User: The target is the FUR-family peroxide stress regulator PerR from Candidatus Bipolaricaulota: MITIIMSRRTLTAKQQQVLEALQGRTDHPTAEEIYRSLRNQGHRTSLATVYRALRALAEDGRVAEVRGLGADRFDPVPSAHYHLFCTRCSGVYDADVPYQDDLDNLPARDRFRVTGHEVTFYGVCGSCSNHKEEHDGQSR

The starting design is a 94-residue minibinder: MSLIEKLRDLYIENGAELLEAVKFSDGDEEYSFLFPGGVRAILHHKERNGTIYLFLAQEENASDELVERIGSKVAEVARKNTKLPVTIYIRYVN

Predicted starting complex, target first:
């Protein structure tokens, strides 16, 4: 299968580079993790520059920003979807739950127009569920 | 020849001069080109989780005809040379 995604909106070179580093990732990296990936590739950049590029990409609808889970995280999939948050490791995963467009069809209230919603489910991931919790000072 | 090498040759056959080739430590590969008229372009290849990602970036002064022609030919070469899913991103850069 060949998928072509074309946009005529111009990106800065740094924005394109950050987008390239983010694509194909499913771990919902923070700006710092993306920065480290770029540095490991030998790119000269700063965390501030990477963060500004990520914010610009999110504002432009090219990536999604996952908020409210501690550090800001970024998702290369910009379409609406739900997330799972692991309370043990802070991992973020895509929820395998169909997006509920109908939740945005709230009755009009004082001319308020609903334009979207977000849902995050909280729990413990399979990896954390399969390991014994470490005791204070007793970890093996 | 690998897919990325065939795509490099495709750019050259369509008038580009190869300026730089980079192979990153994570396996990504990138070629930088210059087309007649001073238009710079980048072909970036990434493979992750059984999917190939091709980033076709060019400066905003590139003609729509050039961008569409290269994009179409890249898709054709990819279709003929891999069974993996391929996502092609076409972007203008300043």
């Amino acid at each position: 299968m060949i998928t072509i995604i074309m946009s005529r909106r111009t990106l800065t070179a740094k924005q394109q580079q950050v987008l390239e580093a983010l694509q194909g990732r499913t771990d919902h990296p923070t700006a710092e993790e993306i920065y480290r990936s770029l540095r490991n590739q030998g790119h000269r950049t700063s965390l501030a520059t990477v963060y500004r590029a990520l914010r610009a990409l999110a504002e432009d609808g090219r990536v999604a920003e996952v908020r409210g889970l501690g550090a800001d995280r970024f998702d290369p999939v910009p379409s609406a979807h739900y997330h799972l948050f692991c309370t043990r490791c802070s991992g973020v995963y895509d929820a395998d739950v169909p997006y509920q467009d109908d939740l945005d069809n709230l009755p009009a209230r004082d001319r308020f127009r609903v334009t979207g919603h977000e849902v995050t489910f909280y729990g413990v991931c399979g990896s954390c569920s399969n390991h014994k919790e470490e005791h204070d000072g007793q970890s093996r | 020849m690998s897919l990325i090498e065939k795509l490099r040759d495709l750019y050259i056959e369509n008038g580009a001069e190869l300026l730089e080739a980079v192979k990153f430590s994570d396996g990504d590969e990138e070629y930088s080109f210059l087309f007649p008229g001073g238009v710079r372009a980048i072909l970036h290849h990434k493979e992750r989780n059984g999917t190939i990602y091709l980033f076709l970036a060019q400066e905003e002064n590139a003609s729509d005809e050039l961008v569409e022609r290269i994009g179409s030919k890249v898709a054709e070469v990819a279709r003929k040379n891999t069974k993996l899913p391929v996502t092609i991103y076409i972007r203008y850069v300043n």

Where do they meet?

Expert: The binder's fifth strand pairs with the target's N-terminal strand and continues along the following loop to Leu11. Neighbouring binder strands face the target helix carrying Gln16 and Glu20, while binder residues 24 to 28 reach target Asn40 and Gln41. All structures and outcomes here come from computation, not measurement.

User: What is the expected affinity change for the Y89N, R91D mutant?

Expert: A large predicted decrease, so the starting design stays. In the binder's fifth strand, Tyr89 lies against target Ile5 and hydrogen-bonds to Gln23. Binder Arg91 bonds to the target's Ile5 backbone and touches Ser7, Leu11 and Gln16, though it sits near the like-charged Arg62. The mutant has no reliable pose. Shortening both side chains may remove too much packing, but neither mutation can be blamed alone.

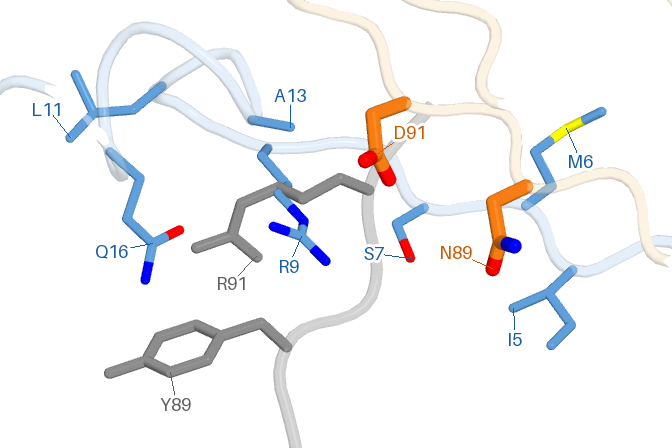
Y89N and R91D near target Ile5, Ser7, Leu11 and Gln16, with old side chains gray, new ones orange and target residues blue. Here and below, any dashes link polar atoms that lie close in one sampled model; only those that persist from model to model count as bonds in the text.

User: Characterise the binding outcome of T87S.

Expert: Predicted binding is essentially unchanged, and the mutation is not kept. Binder Thr87, in the same strand, rests on target Ile5. Serine lacks its methyl group and only grazes Thr3 and Ile5, suggesting that this packing matters little.

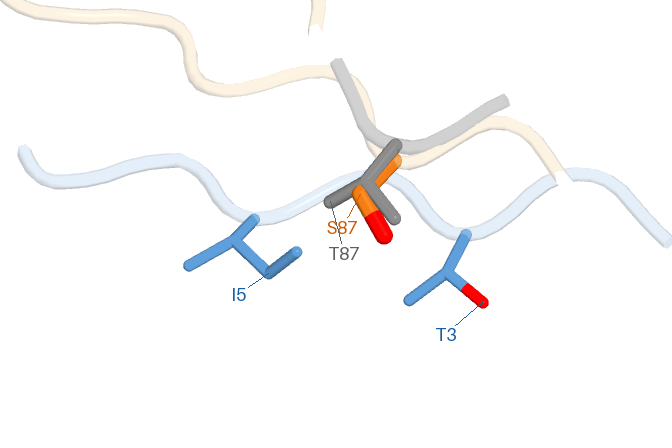
T87S beside target Thr3 and Ile5.

User: After H45V and R91D, does the binder hold the target more or less avidly?

Expert: More avidly, the model suggests, making this the best design so far. Binder position 45, in the third strand, has no lasting target contact before or after. Asp91 keeps the packing on target Leu11 and replaces the like-charge pairing with a salt bridge to Arg62. That plausibly outweighs the lost contacts, including those from binder Ser25 to target Asn40 and binder Tyr92 to target Arg8, although H45V may contribute too.

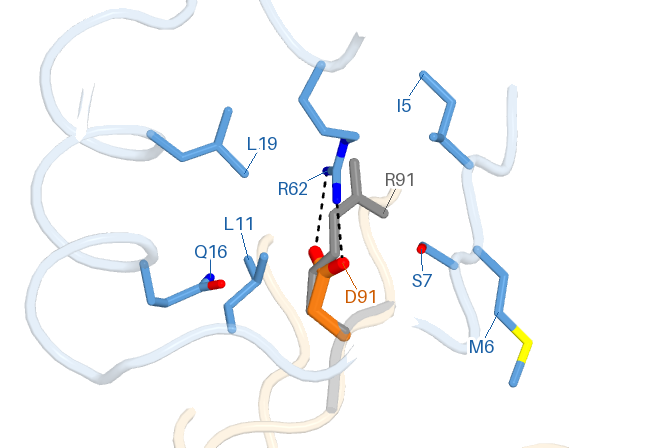
R91D with target Ser7, Leu11, Gln16 and Arg62.

User: What affinity change is expected from D91Y with Y92Q?

Expert: A predicted decrease, so both are dropped. Binder Tyr91 touches target Leu11 and Gln16 and hydrogen-bonds to Glu20, but the Arg62 salt bridge is gone. Binder Gln92 keeps the backbone bond to target Leu11, while binder Lys46 loses its bond to the target's Gln23 backbone. Losing the charge pair is a plausible cause, though it is not isolated.

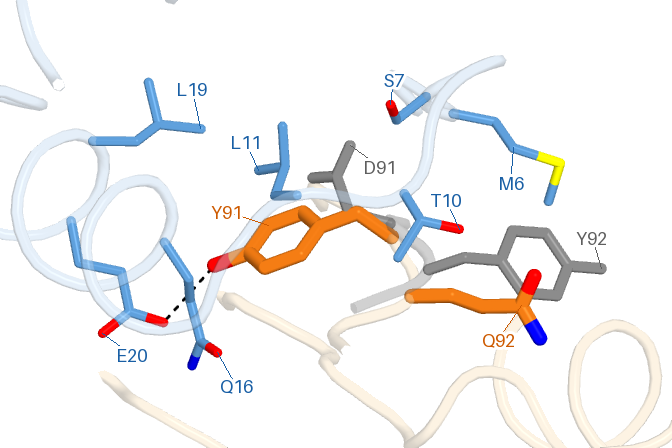
D91Y and Y92Q near target Thr10, Leu11, Gln16 and Glu20.

User: How would you characterise binding with E60L and N94M?

Expert: Severely impaired in the prediction, and neither is carried forward. The binder's loop residue Glu60 and terminal Asn94 both touch target Thr10, and Asn94 makes a backbone bond with Leu11. No dependable pose emerges for the mutant. Hydrophobic side chains may suit this polar spot poorly.

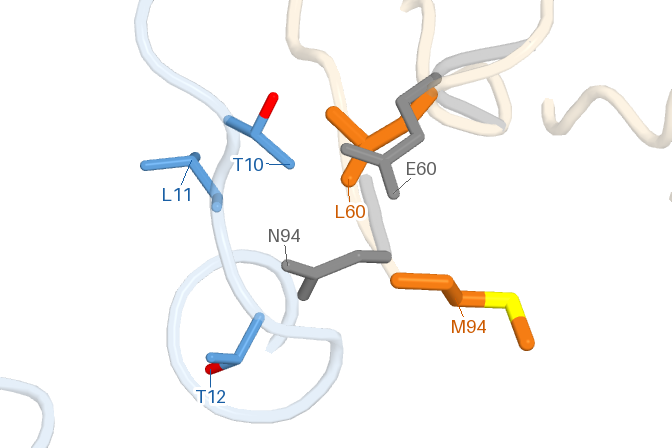
E60L and N94M overlaid on the earlier pose, near target Thr10, Leu11 and Thr12.

User: Does G38D make binding more or less avid?

Expert: Far less avid, by prediction, so it is set aside. Binder Gly38, in the third strand, has no regular contact with the target, yet the mutant cannot be placed with confidence. The contacts do not explain this.

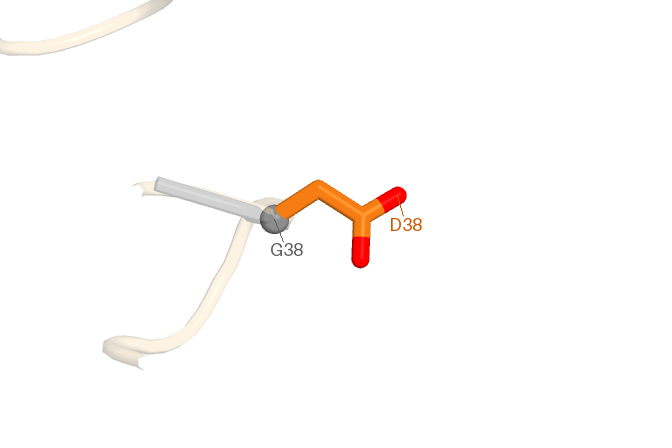
G38D overlaid on the earlier pose, with no target residue close enough to draw.

User: What is the expected affinity change for I90W plus D91E?

Expert: A steep computed drop, leaving the best design so far in place. Binder Ile90 packs against target Ile4 and Met6 within the strand pairing, next to Asp91 and its salt bridge to target Arg62. The mutant finds no convincing pose. Tryptophan may be too bulky for the paired strands, or glutamate's extra length may misplace the charge.

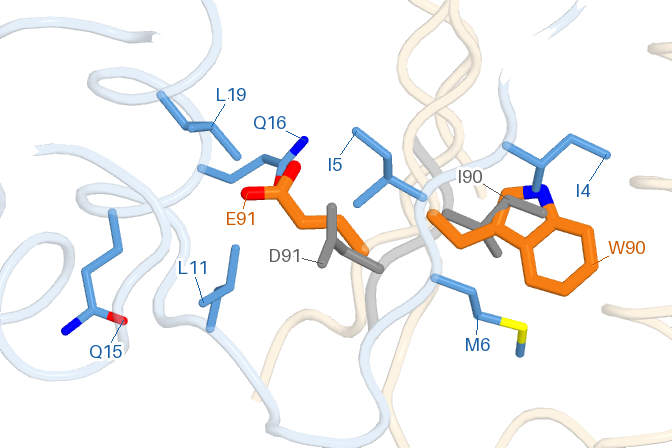
I90W and D91E overlaid on the earlier pose, near target Ile4, Met6 and Leu11.

User: Characterise the outcome of H44R.

Expert: Modelled binding is badly impaired, and histidine stays. Binder His44, in the third strand, both touches and hydrogen-bonds to target Glu20. Arginine might seem a natural partner for glutamate, but it yields no trustworthy pose. The compact ring probably fits where a long, flexible side chain does not.

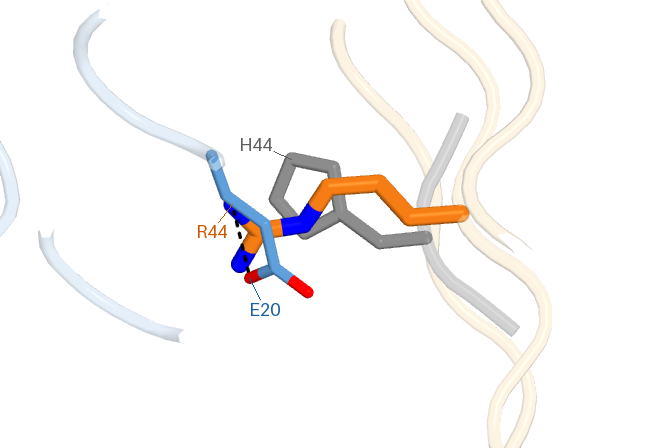
H44R beside target Glu20.

User: With D26Y and F55Y, is binding more or less avid?

Expert: Much less avid, the prediction says, so neither is kept. Binder Asp26 hydrogen-bonds to target Gln41 from a loop, and binder Phe55, in the fourth strand, lies against target Glu20 and Gln23. The mutant's placement is uncertain. A bulky ring at 26 could disrupt the polar contact, or a hydroxyl at 55 could crowd the helix.

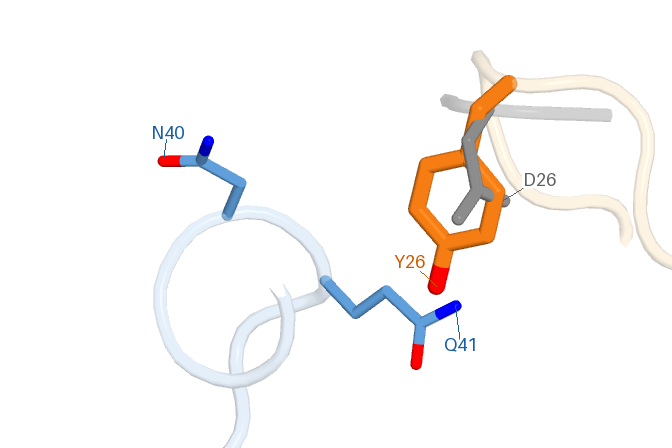
D26Y overlaid on the earlier pose, near target Asn40 and Gln41.

User: What affinity change is expected for F55H alone?

Expert: A large computed decrease, with no credible pose, so binder Phe55 stays. Histidine is smaller and more polar, and probably replaces phenylalanine's packing on target Glu20 and Gln23 poorly. Both mutants at this position are consistent with a preference for a nonpolar ring.

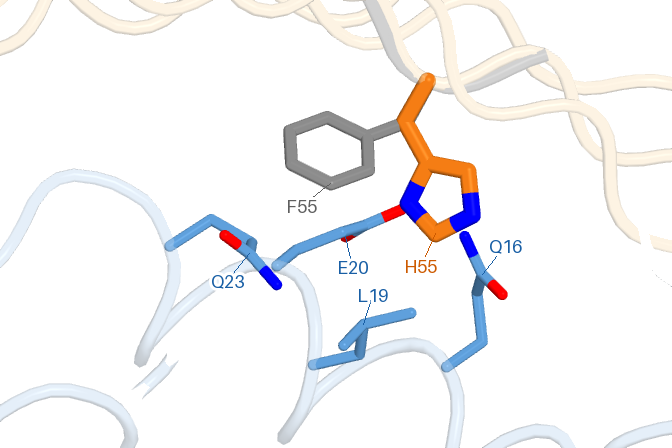
F55H overlaid on the earlier pose, near target Gln16, Leu19, Glu20 and Gln23.

User: Characterise binding for K6R with Y89N.

Expert: Predicted binding improves, and this becomes the best design so far. Binder position 6, in the first helix, makes no steady target contact with either residue. Asn89 gives up tyrosine's packing but keeps a hydrogen bond to target Gln23 and adds one to Arg62. Binder Tyr53 now touches target Gln23, binder Phe55 reaches target Leu19, and binder Asp91 bonds to the target's Ser7 backbone, while binder Asn49 loses its bond to target Gly24.

The smaller residue may let the sheet settle against the helix. Yet Asn89 and Asp91 fare badly together in the first mutant, which lacks H45V and K6R, so their benefit appears to depend on the surrounding sequence.

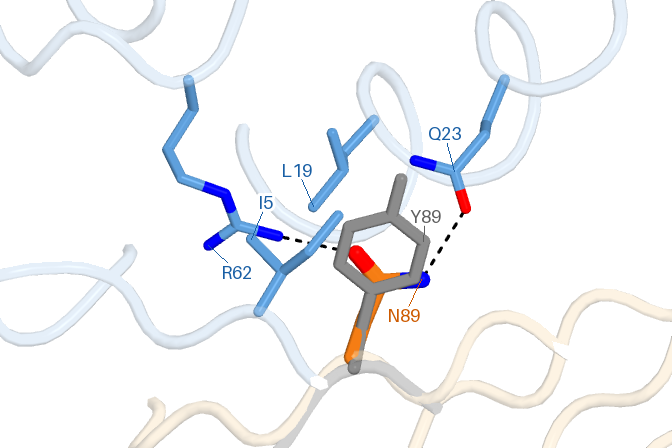
Y89N with target Ile5, Leu19, Gln23 and Arg62.

User: After Y53R and A57H, does the binder bind more or less avidly?

Expert: Far less avidly in the model, and both are discarded. In the binder's fourth strand, Tyr53 covers target Gln23 and Gly24, and Ala57 sits against Gln16. The mutant has no well-defined pose. Losing the flat ring or crowding the small alanine site could each be responsible.

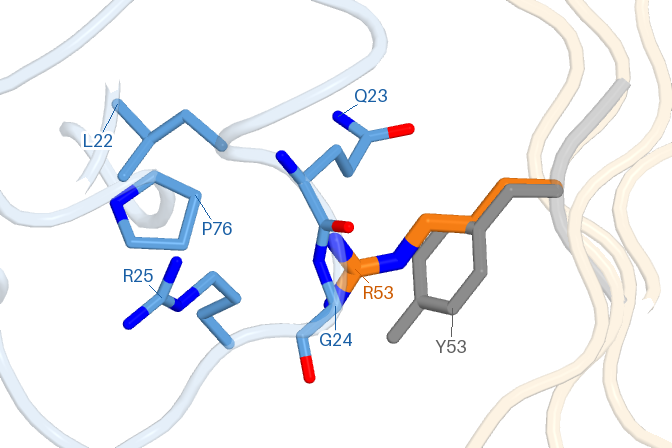
Y53R overlaid on the earlier pose, near target Gln23, Gly24 and Arg25.

User: What is the expected affinity change for F24M and V93I?

Expert: None to speak of in the prediction, and neither is adopted. In the binder's first strand, Met24 touches target Gln41 as phenylalanine does. In the fifth, Ile93 keeps valine's contact with target Gln16 but not Ala13. Binder Ser25 regains its bond to target Asn40, and binder Arg48 leaves target Gly24. These hydrophobic swaps seem tolerated together.

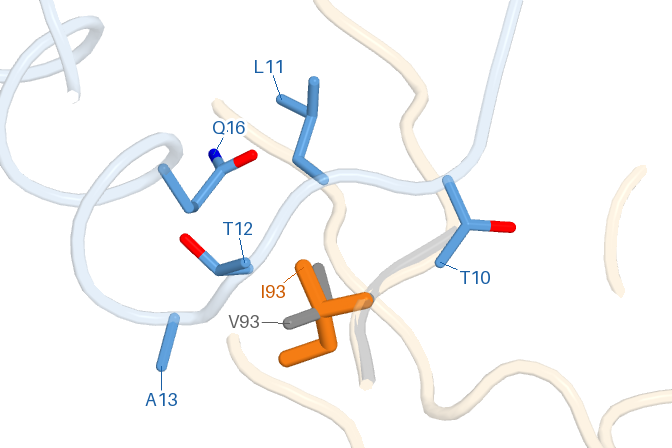
V93I near target Leu11, Ala13 and Gln16.

User: Characterise the binding outcome of E20K in the binder.

Expert: Computed binding improves, giving a new best design so far. This first-strand position has no persistent target contact as glutamate or lysine, so contacts do not account for the gain. The charge reversal might act through the binder's own fold or longer-range electrostatics.

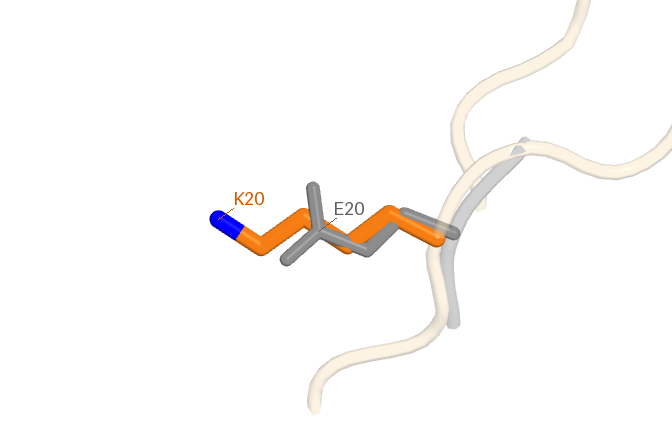
Binder E20K, with no target residue close enough to draw.

User: On this design, does G38D make binding more or less avid?

Expert: Apparently neither; predicted binding looks unchanged, and glycine is retained. Binder residue 38 makes no steady target contact either way. The same mutation is very damaging before K6R, Y89N and E20K are added, so its effect seems to depend on the background.

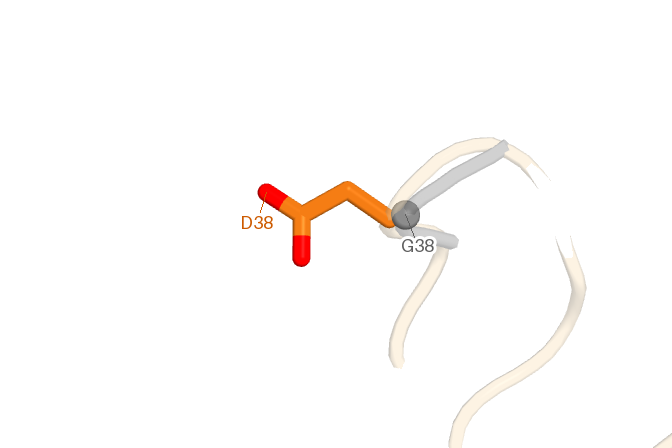
G38D, with no target residue near enough to show.

User: What affinity change is expected for E29Q?

Expert: A predicted decrease, so it is not kept. Binder position 29, in the second strand, has no stable target contact with either side chain. However, binder Lys46 loses its bond to the target's Ala21 backbone, and binder Asp91 loses one to target Ser7. Removing the charge may shift the sheet indirectly.

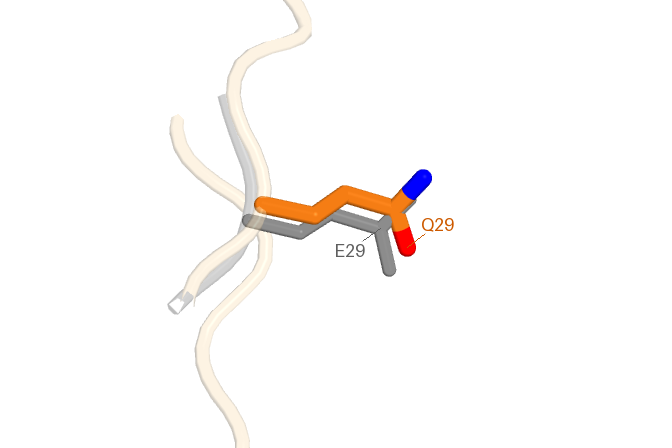
E29Q, with no target residue close enough to draw.

User: Which design comes out best overall?

Expert: The one carrying K6R, E20K, H45V, Y89N and R91D, which has a confidently modelled interface and is predicted to bind far better than the start: MSLIERLRDLYIENGAELLKAVKFSDGDEEYSFLFPGGVRAILHVKERNGTIYLFLAQEENASDELVERIGSKVAEVARKNTKLPVTINIDYVN

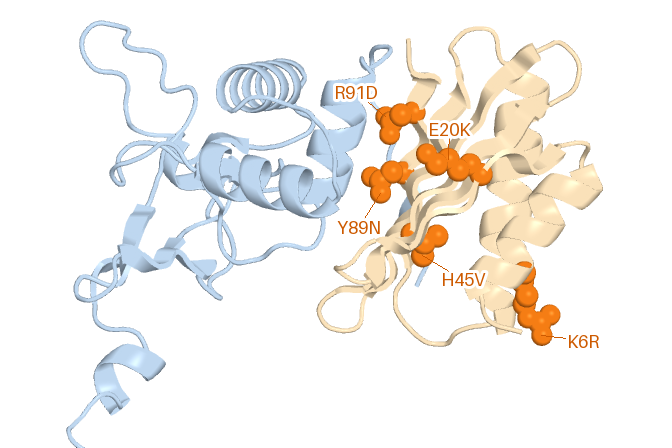
The final complex, with the target pale blue, the binder pale orange and side chains that differ from the start as orange spheres.

User: What does this target want from a binder?

Expert: The predictions favor a strand that pairs with the target's N-terminus through binder Val86, Ile88 and Ile90, with aliphatic side chains against target Ile2, Ile4 and Met6. Near target Arg62, they favor short polar partners, Asn89 and Asp91, in a background that includes Val45 and Arg6. Along the target helix, they favor binder His44 at Glu20, backbone hydrogen bonds from Lys46, aromatic rings at 53 and 55, and a small residue at 57. Binder Asp26 and Asp28 supply polar partners for target Gln41.

They disfavor arginine at binder position 44, histidine at 55 and glutamine at 29. Extra bulk at 26, 57 or 90 and hydrophobic residues at 60 and 94 also look risky, though that evidence comes only from paired mutations. Positions without direct contact matter too, with the predictions favoring lysine over glutamate at binder position 20.